# Reading the Interface of a Minibinder on a Cyclophilin-like Fold

The target is a cyclophilin-like fold protein from Rhodococcus, possibly one domain of a longer chain.

Target sequence: MDTRFRAVHVSLSLALVTLAAACSSPPEPTVDDEWDRIRIALIVDGQRLTGTLSDTPAGRDLLAQLPLTLTMTDFGSVEKVAELPTSLSITGAPPGADPAPGGIGYYAPWNDLVLYYGDQSYHDGIVRLGTLDGGVDVIGQHTGDLLVEIEHVGD

The binder is an 89-residue helical minibinder.

Starting binder sequence: MSPPEEVIALIEEAQRYLKEGDDEGLDRIYRIIVRLAAENLADKDEEARELLAAAAAQGEPSVAEMKFFLRMLHRIIGRIAYLQRKAAQ

The surface it covers mixes greasy, aromatic and acidic features. On the target's strands lie E79, E83 and D112, which carry negative charge, along with V81, Y107, V114 and I126. The loops around them add F75, P109, W110, Y122, H123 and D124. W110 is the broadest landmark, a large aromatic side chain that several binder residues touch at once.

Two binder helices do the work. Helix 1 brings I11, Q15 and L18 to W110. Helix 4 runs across the rest of the site, with K67, L70, R71 and H74 also meeting W110, F68 and M72 meeting F75, and R75, R79, Y82 and R85 reaching toward Y107, H123, Y122 and D124. Its contact positions recur every three or four residues, as expected when one face of a helix looks at a partner.

Every structure and outcome here is computed, not measured, so whether any of these designs really binds is unknown. Each trial changes the current lead, which at first is the starting binder.

## The arginines of helix 4

Trial 1 makes two swaps, R75P + A81L. In the current lead, the binder's R75 touches the target's F75 and Y107, forms salt bridges with E79 and D112, and makes a hydrogen bond from its own backbone to Y107. A81 only grazes D124. With both swaps in place, the design is much less likely to bind, by the model, so the lead is unchanged. P75 still meets F75 and Y107 but loses the salt bridges and the backbone hydrogen bond, while L81 finds no lasting contact. Proline fits poorly inside a helix, which probably explains much of the drop, though A81L cannot be ruled out as a contributor.

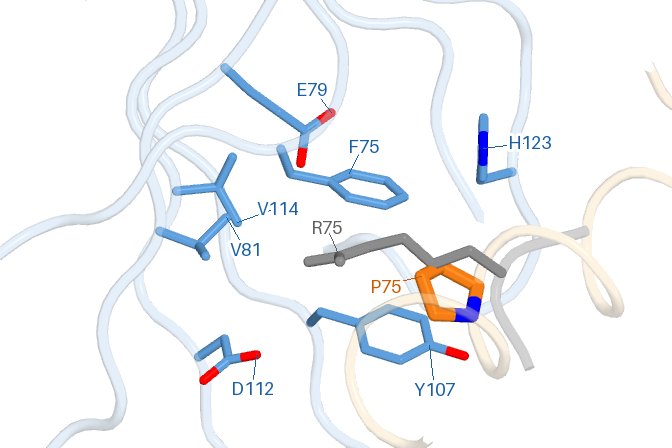
R75P, with the old side chain in gray, the new one in orange and target residues including F75, E79, Y107 and D112 in blue. Each close-up shows one of several predicted models, with close polar atoms joined by dashes; a bond that most other predictions lack is treated as absent in the text.

Trial 2 tests R79S. The binder's R79 lies one helical turn beyond R75 and rests against the target's H123. Predicted binding is far weaker after the swap, and the lead stays put. S79 still touches H123, but the changes spread: H74 loses its backbone hydrogen bond to Y107, and R75 trades its salt bridge with D112 for a backbone hydrogen bond to H123. Serine is much shorter than arginine and uncharged, so it likely anchors this stretch of the helix less well.

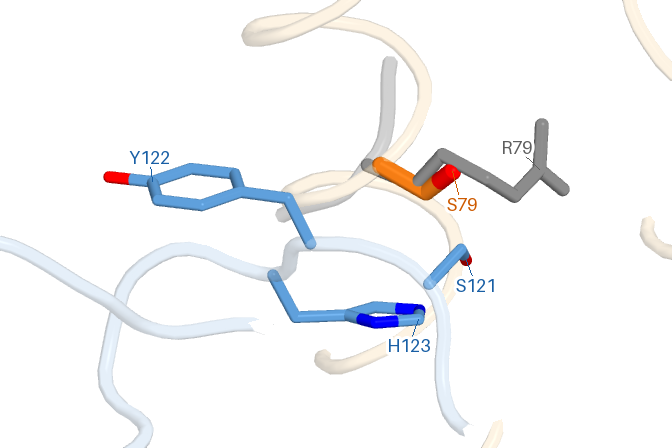
R79S, with the old binder laid onto the new pose, near the target's S121, Y122 and H123.

Trial 3 pairs R71A + R75I. The binder's R71 sits against F75 and W110 and forms a salt bridge with D112; R75 has the contacts described in trial 1. Computed binding goes down sharply, and neither swap is kept. The model no longer settles on a reliable placement for the binder, so there are no new contacts to interpret. One plausible reason is that the pair removes both positive charges facing E79 and D112 at once. The trial cannot say which loss matters more.

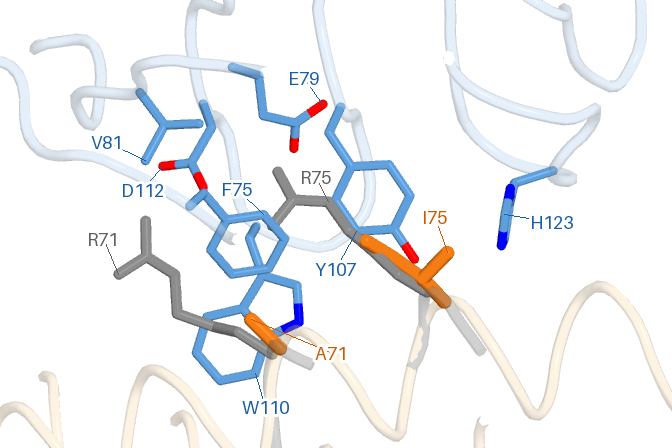
R71A and R75I beside the target's F75, E79, Y107, W110 and D112.

Trial 4 moves toward the end of helix 4 with R85H. The binder's R85 forms a salt bridge with the target's D124. By the model, the swapped design is less likely to bind, a plain drop rather than a collapse, and the lead holds. H85 has no lasting contact with the target. R75 shifts as well, gaining I126 but giving up F75, D112 and its backbone hydrogen bond to Y107. Histidine is shorter than arginine and often uncharged, so it is probably a poorer partner for an aspartate.

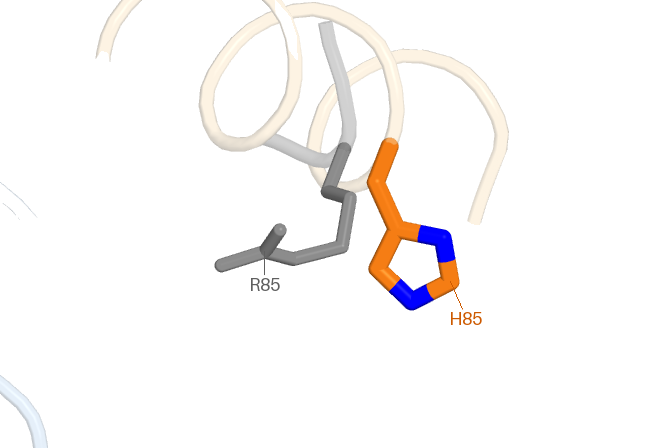
R85H, with the old binder laid onto the new pose and no target residue close enough to be drawn.

## Tyrosine 82 and the lysine at the other end

Trial 5 joins K67Q + Y82L, two swaps far apart on helix 4. The binder's K67 touches W110 and forms a salt bridge with E83, while Y82 rests against the target's Y122. Predicted binding is much weaker, and the current lead remains. Again the model gives no dependable pose, so the contacts of Q67 and L82 cannot be read. The pair removes a charge at one end and an aromatic ring at the other, and either loss could contribute.

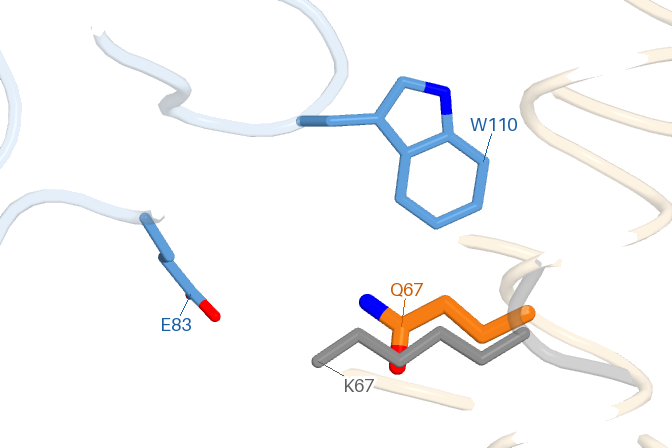
K67Q beside the target's E83 and W110.

Trial 6 takes position 82 alone, with Y82I. The starting point is the same contact between the binder's Y82 and the target's Y122. The result is a design much less likely to bind, by the model, and Y82 stays in the lead. The binder shifts on the surface: I82 now meets D124 instead of Y122, and the salt bridges from R75 to D112 and from R85 to D124 disappear. Isoleucine is greasy but has no aromatic ring to offer Y122, which may be why the helix settles differently.

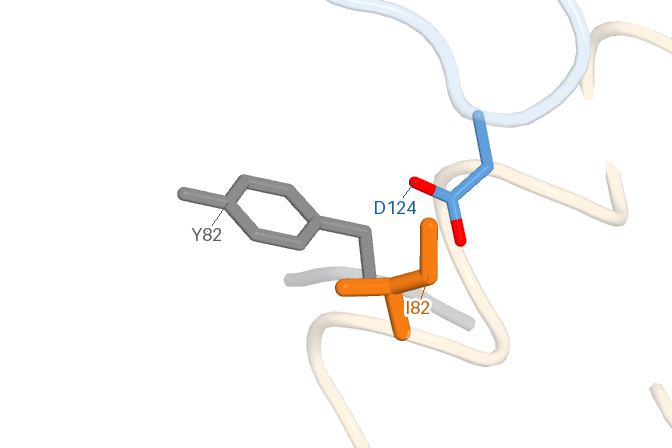
Y82I, with the old binder laid onto the new pose, near the target's D124.

## Helix 1 against W110

Trial 7 turns to the other helix with I11A + L18I. Both binder residues, I11 and L18, press against the target's W110. Computed binding falls by a large margin, so both original residues stay. A11 no longer reaches the target reliably, I18 keeps its contact with W110, and R75 loses its salt bridge with D112. Alanine is probably too small to fill the space beside a tryptophan, but the two swaps came together, so L18I may share the blame.

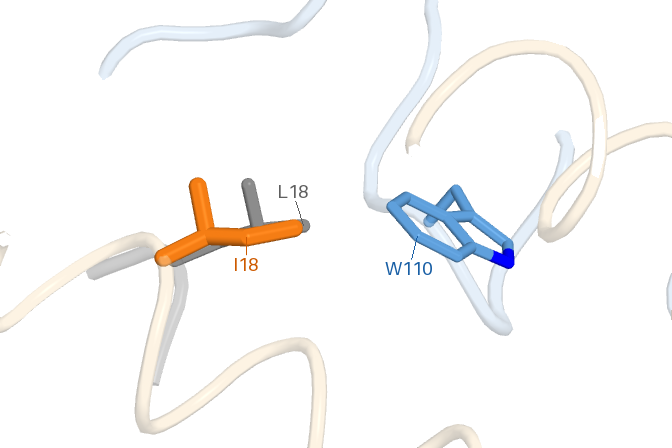
L18I, with the old binder laid onto the new pose, beside the target's W110.

## Around P109, W110 and F75

Trial 8 combines H74Q + Y82H. The binder's H74 makes a backbone hydrogen bond to Y107, touches P109 and W110, and also hydrogen-bonds to W110. Y82 has its usual place against Y122. Binding is predicted to be weaker, and the lead does not change. Q74 keeps both hydrogen bonds and the contact with P109 but no longer rests against W110; H82 still meets Y122, and R75 loses D112. Glutamine has no ring to set against the tryptophan, a likely part of the cost, though Y82H is not separated from it.

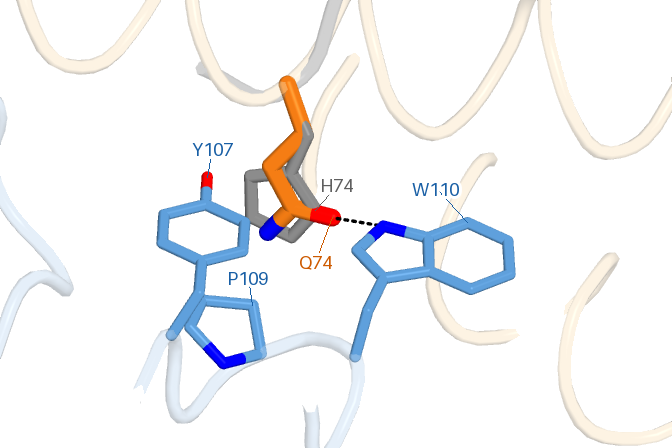
H74Q beside the target's Y107, P109 and W110.

Trial 9 swaps Q15K + Y82A. On helix 1, the side chain of the binder's Q15 hydrogen-bonds to the backbone of P109 and touches W110. Y82 again faces Y122. By the model, this version is less likely to bind, and neither swap is carried forward. The listed contacts are unchanged, with K15 and A82 touching the same target residues as before, so they do not explain the result. Alanine is far smaller than tyrosine, so a thinner contact with Y122 is one possibility.

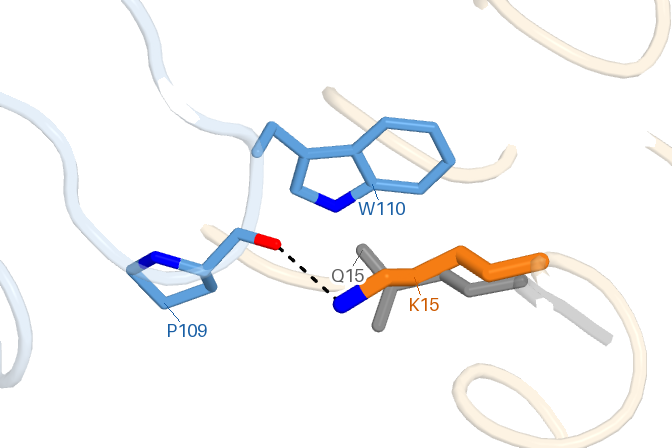
Q15K from the pair with Y82A, beside the target's P109 and W110.

Trial 10 sets Q15K beside a different partner, M72R. Q15 has the contacts just described, and the binder's M72 sits against the target's F75. Predicted binding is stronger, so both swaps are carried forward and the design becomes the current lead. Here too the contacts look the same: K15 keeps P109 and W110, and R72 keeps F75. Both swaps add positive charge to a binder facing a partly acidic surface, which may help, but the trial cannot divide the credit.

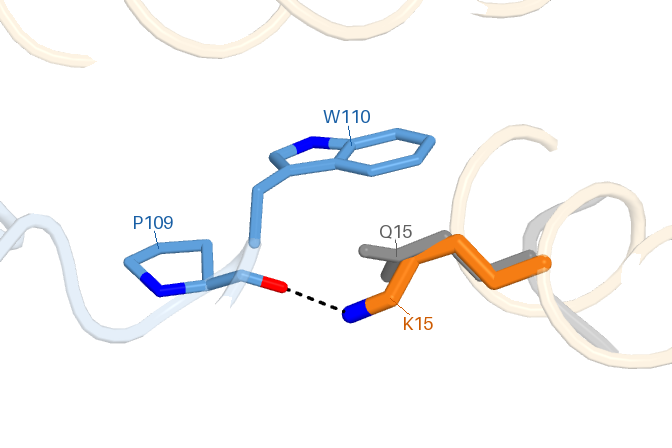
Q15K from the pair with M72R, beside the target's P109 and W110.

Trial 11 starts from that lead and makes one swap, I11M. The binder's I11 still leans on W110. The prediction is essentially level, and I11 is retained. M11 makes only a marginal contact with W110. Both side chains are greasy and of similar bulk, which may be why the exchange costs so little.

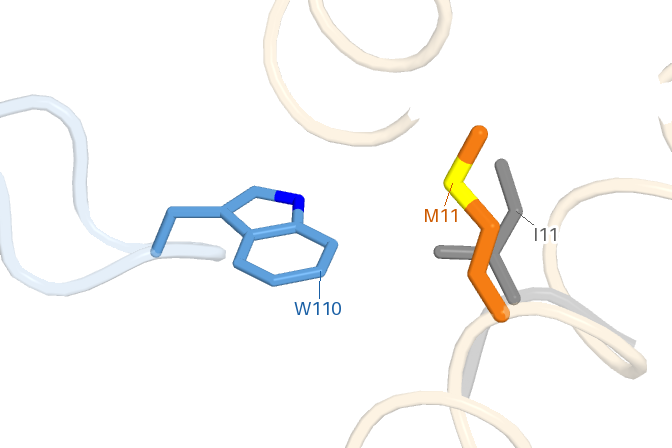
I11M beside the target's W110.

Trial 12 makes the swap R72E. The binder's R72 rests against F75. Computed binding goes down by a wide margin, and R72 remains in the lead. E72 still touches F75, yet its neighbors rearrange: K67 loses its salt bridge with E83, H74 loses its backbone hydrogen bond to Y107, and R75 exchanges F75 for H123. Because the contact at 72 itself survives, the reversal of charge is the likelier culprit, placing a negative group before a target surface that already has several.

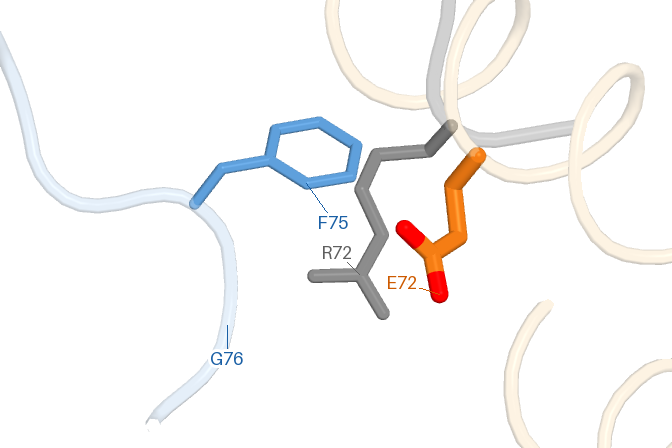
R72E beside the target's F75 and G76.

Trial 13 returns to helix 1 with I11Y + L18D. Both original residues sit against W110. The model rates the new design much less likely to bind, and the lead survives intact. It offers no trustworthy pose, so neither new side chain can be assigned contacts. Aspartate is charged and poorly suited to a greasy spot beside tryptophan, a probable factor, but the effect of the bulkier Y11 is not isolated.

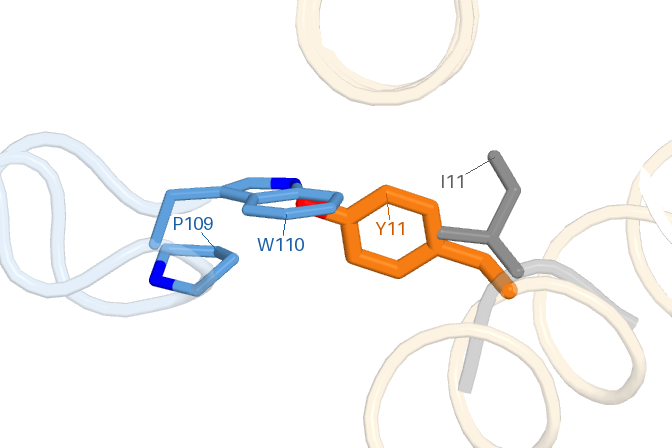
I11Y, with the variant laid onto the earlier design's pose, near the target's P109 and W110.

## The center of helix 4

Trial 14 goes back to position 75 with R75L. In the lead, the binder's R75 touches F75 and Y107, pairs with E79 and D112, and makes its backbone hydrogen bond to Y107. With leucine there, the design is more likely to bind, by the model, and L75 joins the lead. The backbone hydrogen bond remains, and the side chain now meets Y107, H123 and I126. In exchange, both of R75's salt bridges go, as does the one between K67 and E83. A greasy side chain probably suits I126 and the ring of Y107 better than a charged one does.

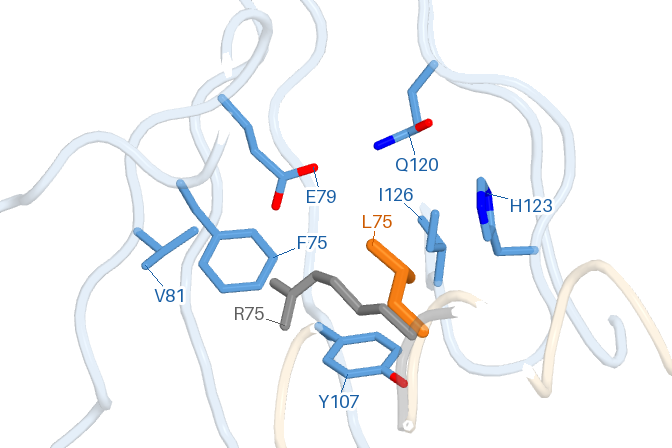
R75L among target residues including F75, E79, Y107, H123 and I126.

Trial 15 enlarges an aromatic residue with F68W. The binder's F68 touches the target's F75. Predicted binding barely moves, and F68 stays. W68 spreads its contacts over T73, F75 and V81, but the added reach brings no clear predicted gain. Both residues are large and aromatic, which fits the near-even result.

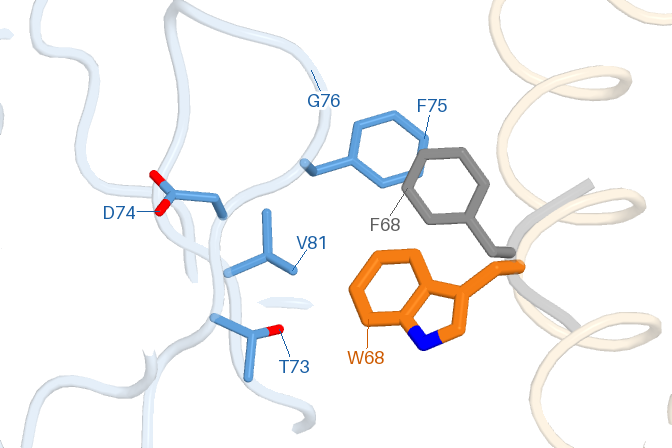
F68W beside the target's T73, F75 and V81.

Trial 16 makes the swap K15Q, restoring the starting residue at that position. The binder's K15 hydrogen-bonds through its side chain to the backbone of P109 and touches W110. The two versions are about equally likely to bind, by the model, so K15 stays. Q15 makes the same contacts. Both side chains are polar and long enough to reach P109, so the charge seems to matter little here.

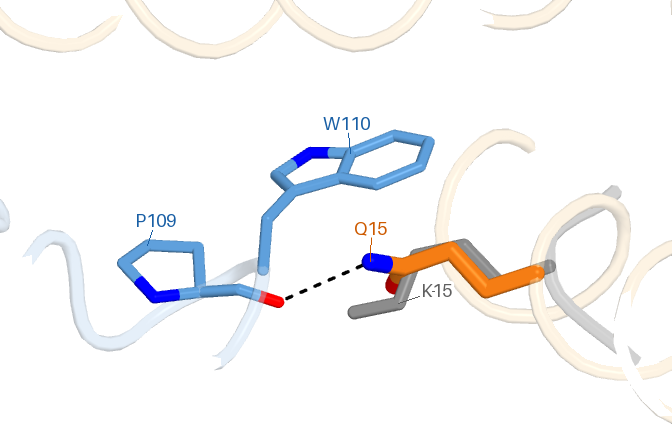
K15Q beside the target's P109 and W110.

## The finished interface and what the target wants

The overall best is the lead from trial 14, which carries Q15K, M72R and R75L.

Final binder sequence: MSPPEEVIALIEEAKRYLKEGDDEGLDRIYRIIVRLAAENLADKDEEARELLAAAAAQGEPSVAEMKFFLRRLHLIIGRIAYLQRKAAQ

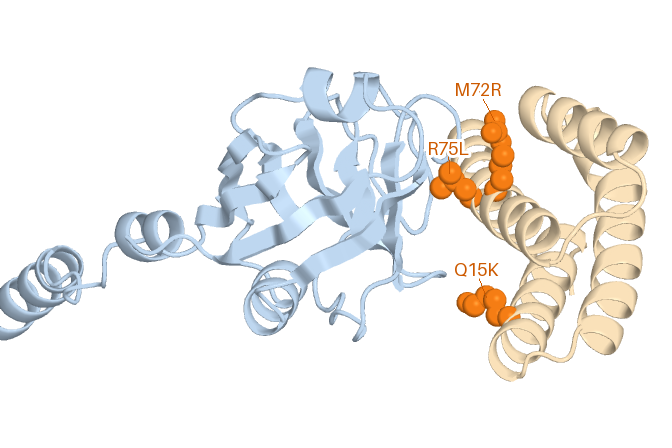
The whole final complex, with the target in pale blue, the binder in pale orange and the swapped side chains Q15K, M72R and R75L as orange spheres.

By the model, it is far more likely to bind than the starting design. In its predicted interface, R71 forms salt bridges with both E79 and D112, so this acidic pair still has a positive partner although R75 is gone.

The predictions favor greasy residues on helix 1 beside W110. At position 11, isoleucine and methionine come out alike; alanine and tyrosine appear only in pairs that do badly. Leucine is the safe choice at 18, where isoleucine and aspartate were tried only in such pairs. Position 15 seems to want a long polar side chain that reaches the backbone of P109, and lysine or glutamine will do.

On helix 4, position 68 accepts either phenylalanine or tryptophan against F75. Position 72 favors arginine over glutamate, and its gain over methionine came alongside Q15K. Position 75 favors leucine, which meets Y107, H123 and I126; isoleucine was tried only with R71 removed, so it is not excluded. Keeping R71 for E79 and D112 looks prudent, as does keeping H74 against P109 and W110, though neither was tested alone. K67 still touches W110, but its salt bridge with E83 appears dispensable, since the final design lacks it.

Toward the end of the helix, the model prefers arginine at 79 near H123 and at 85 opposite D124. It also prefers tyrosine at 82 against Y122: all four replacements there accompany weaker predicted binding, and isoleucine does so alone.

What to avoid follows from the same trials: negative charge at position 72, small or ringless side chains at 82, and probably proline within helix 4. The broader lesson is that a salt bridge is not always worth keeping. At position 75, a well-placed greasy side chain is predicted to do better than an arginine with two of them.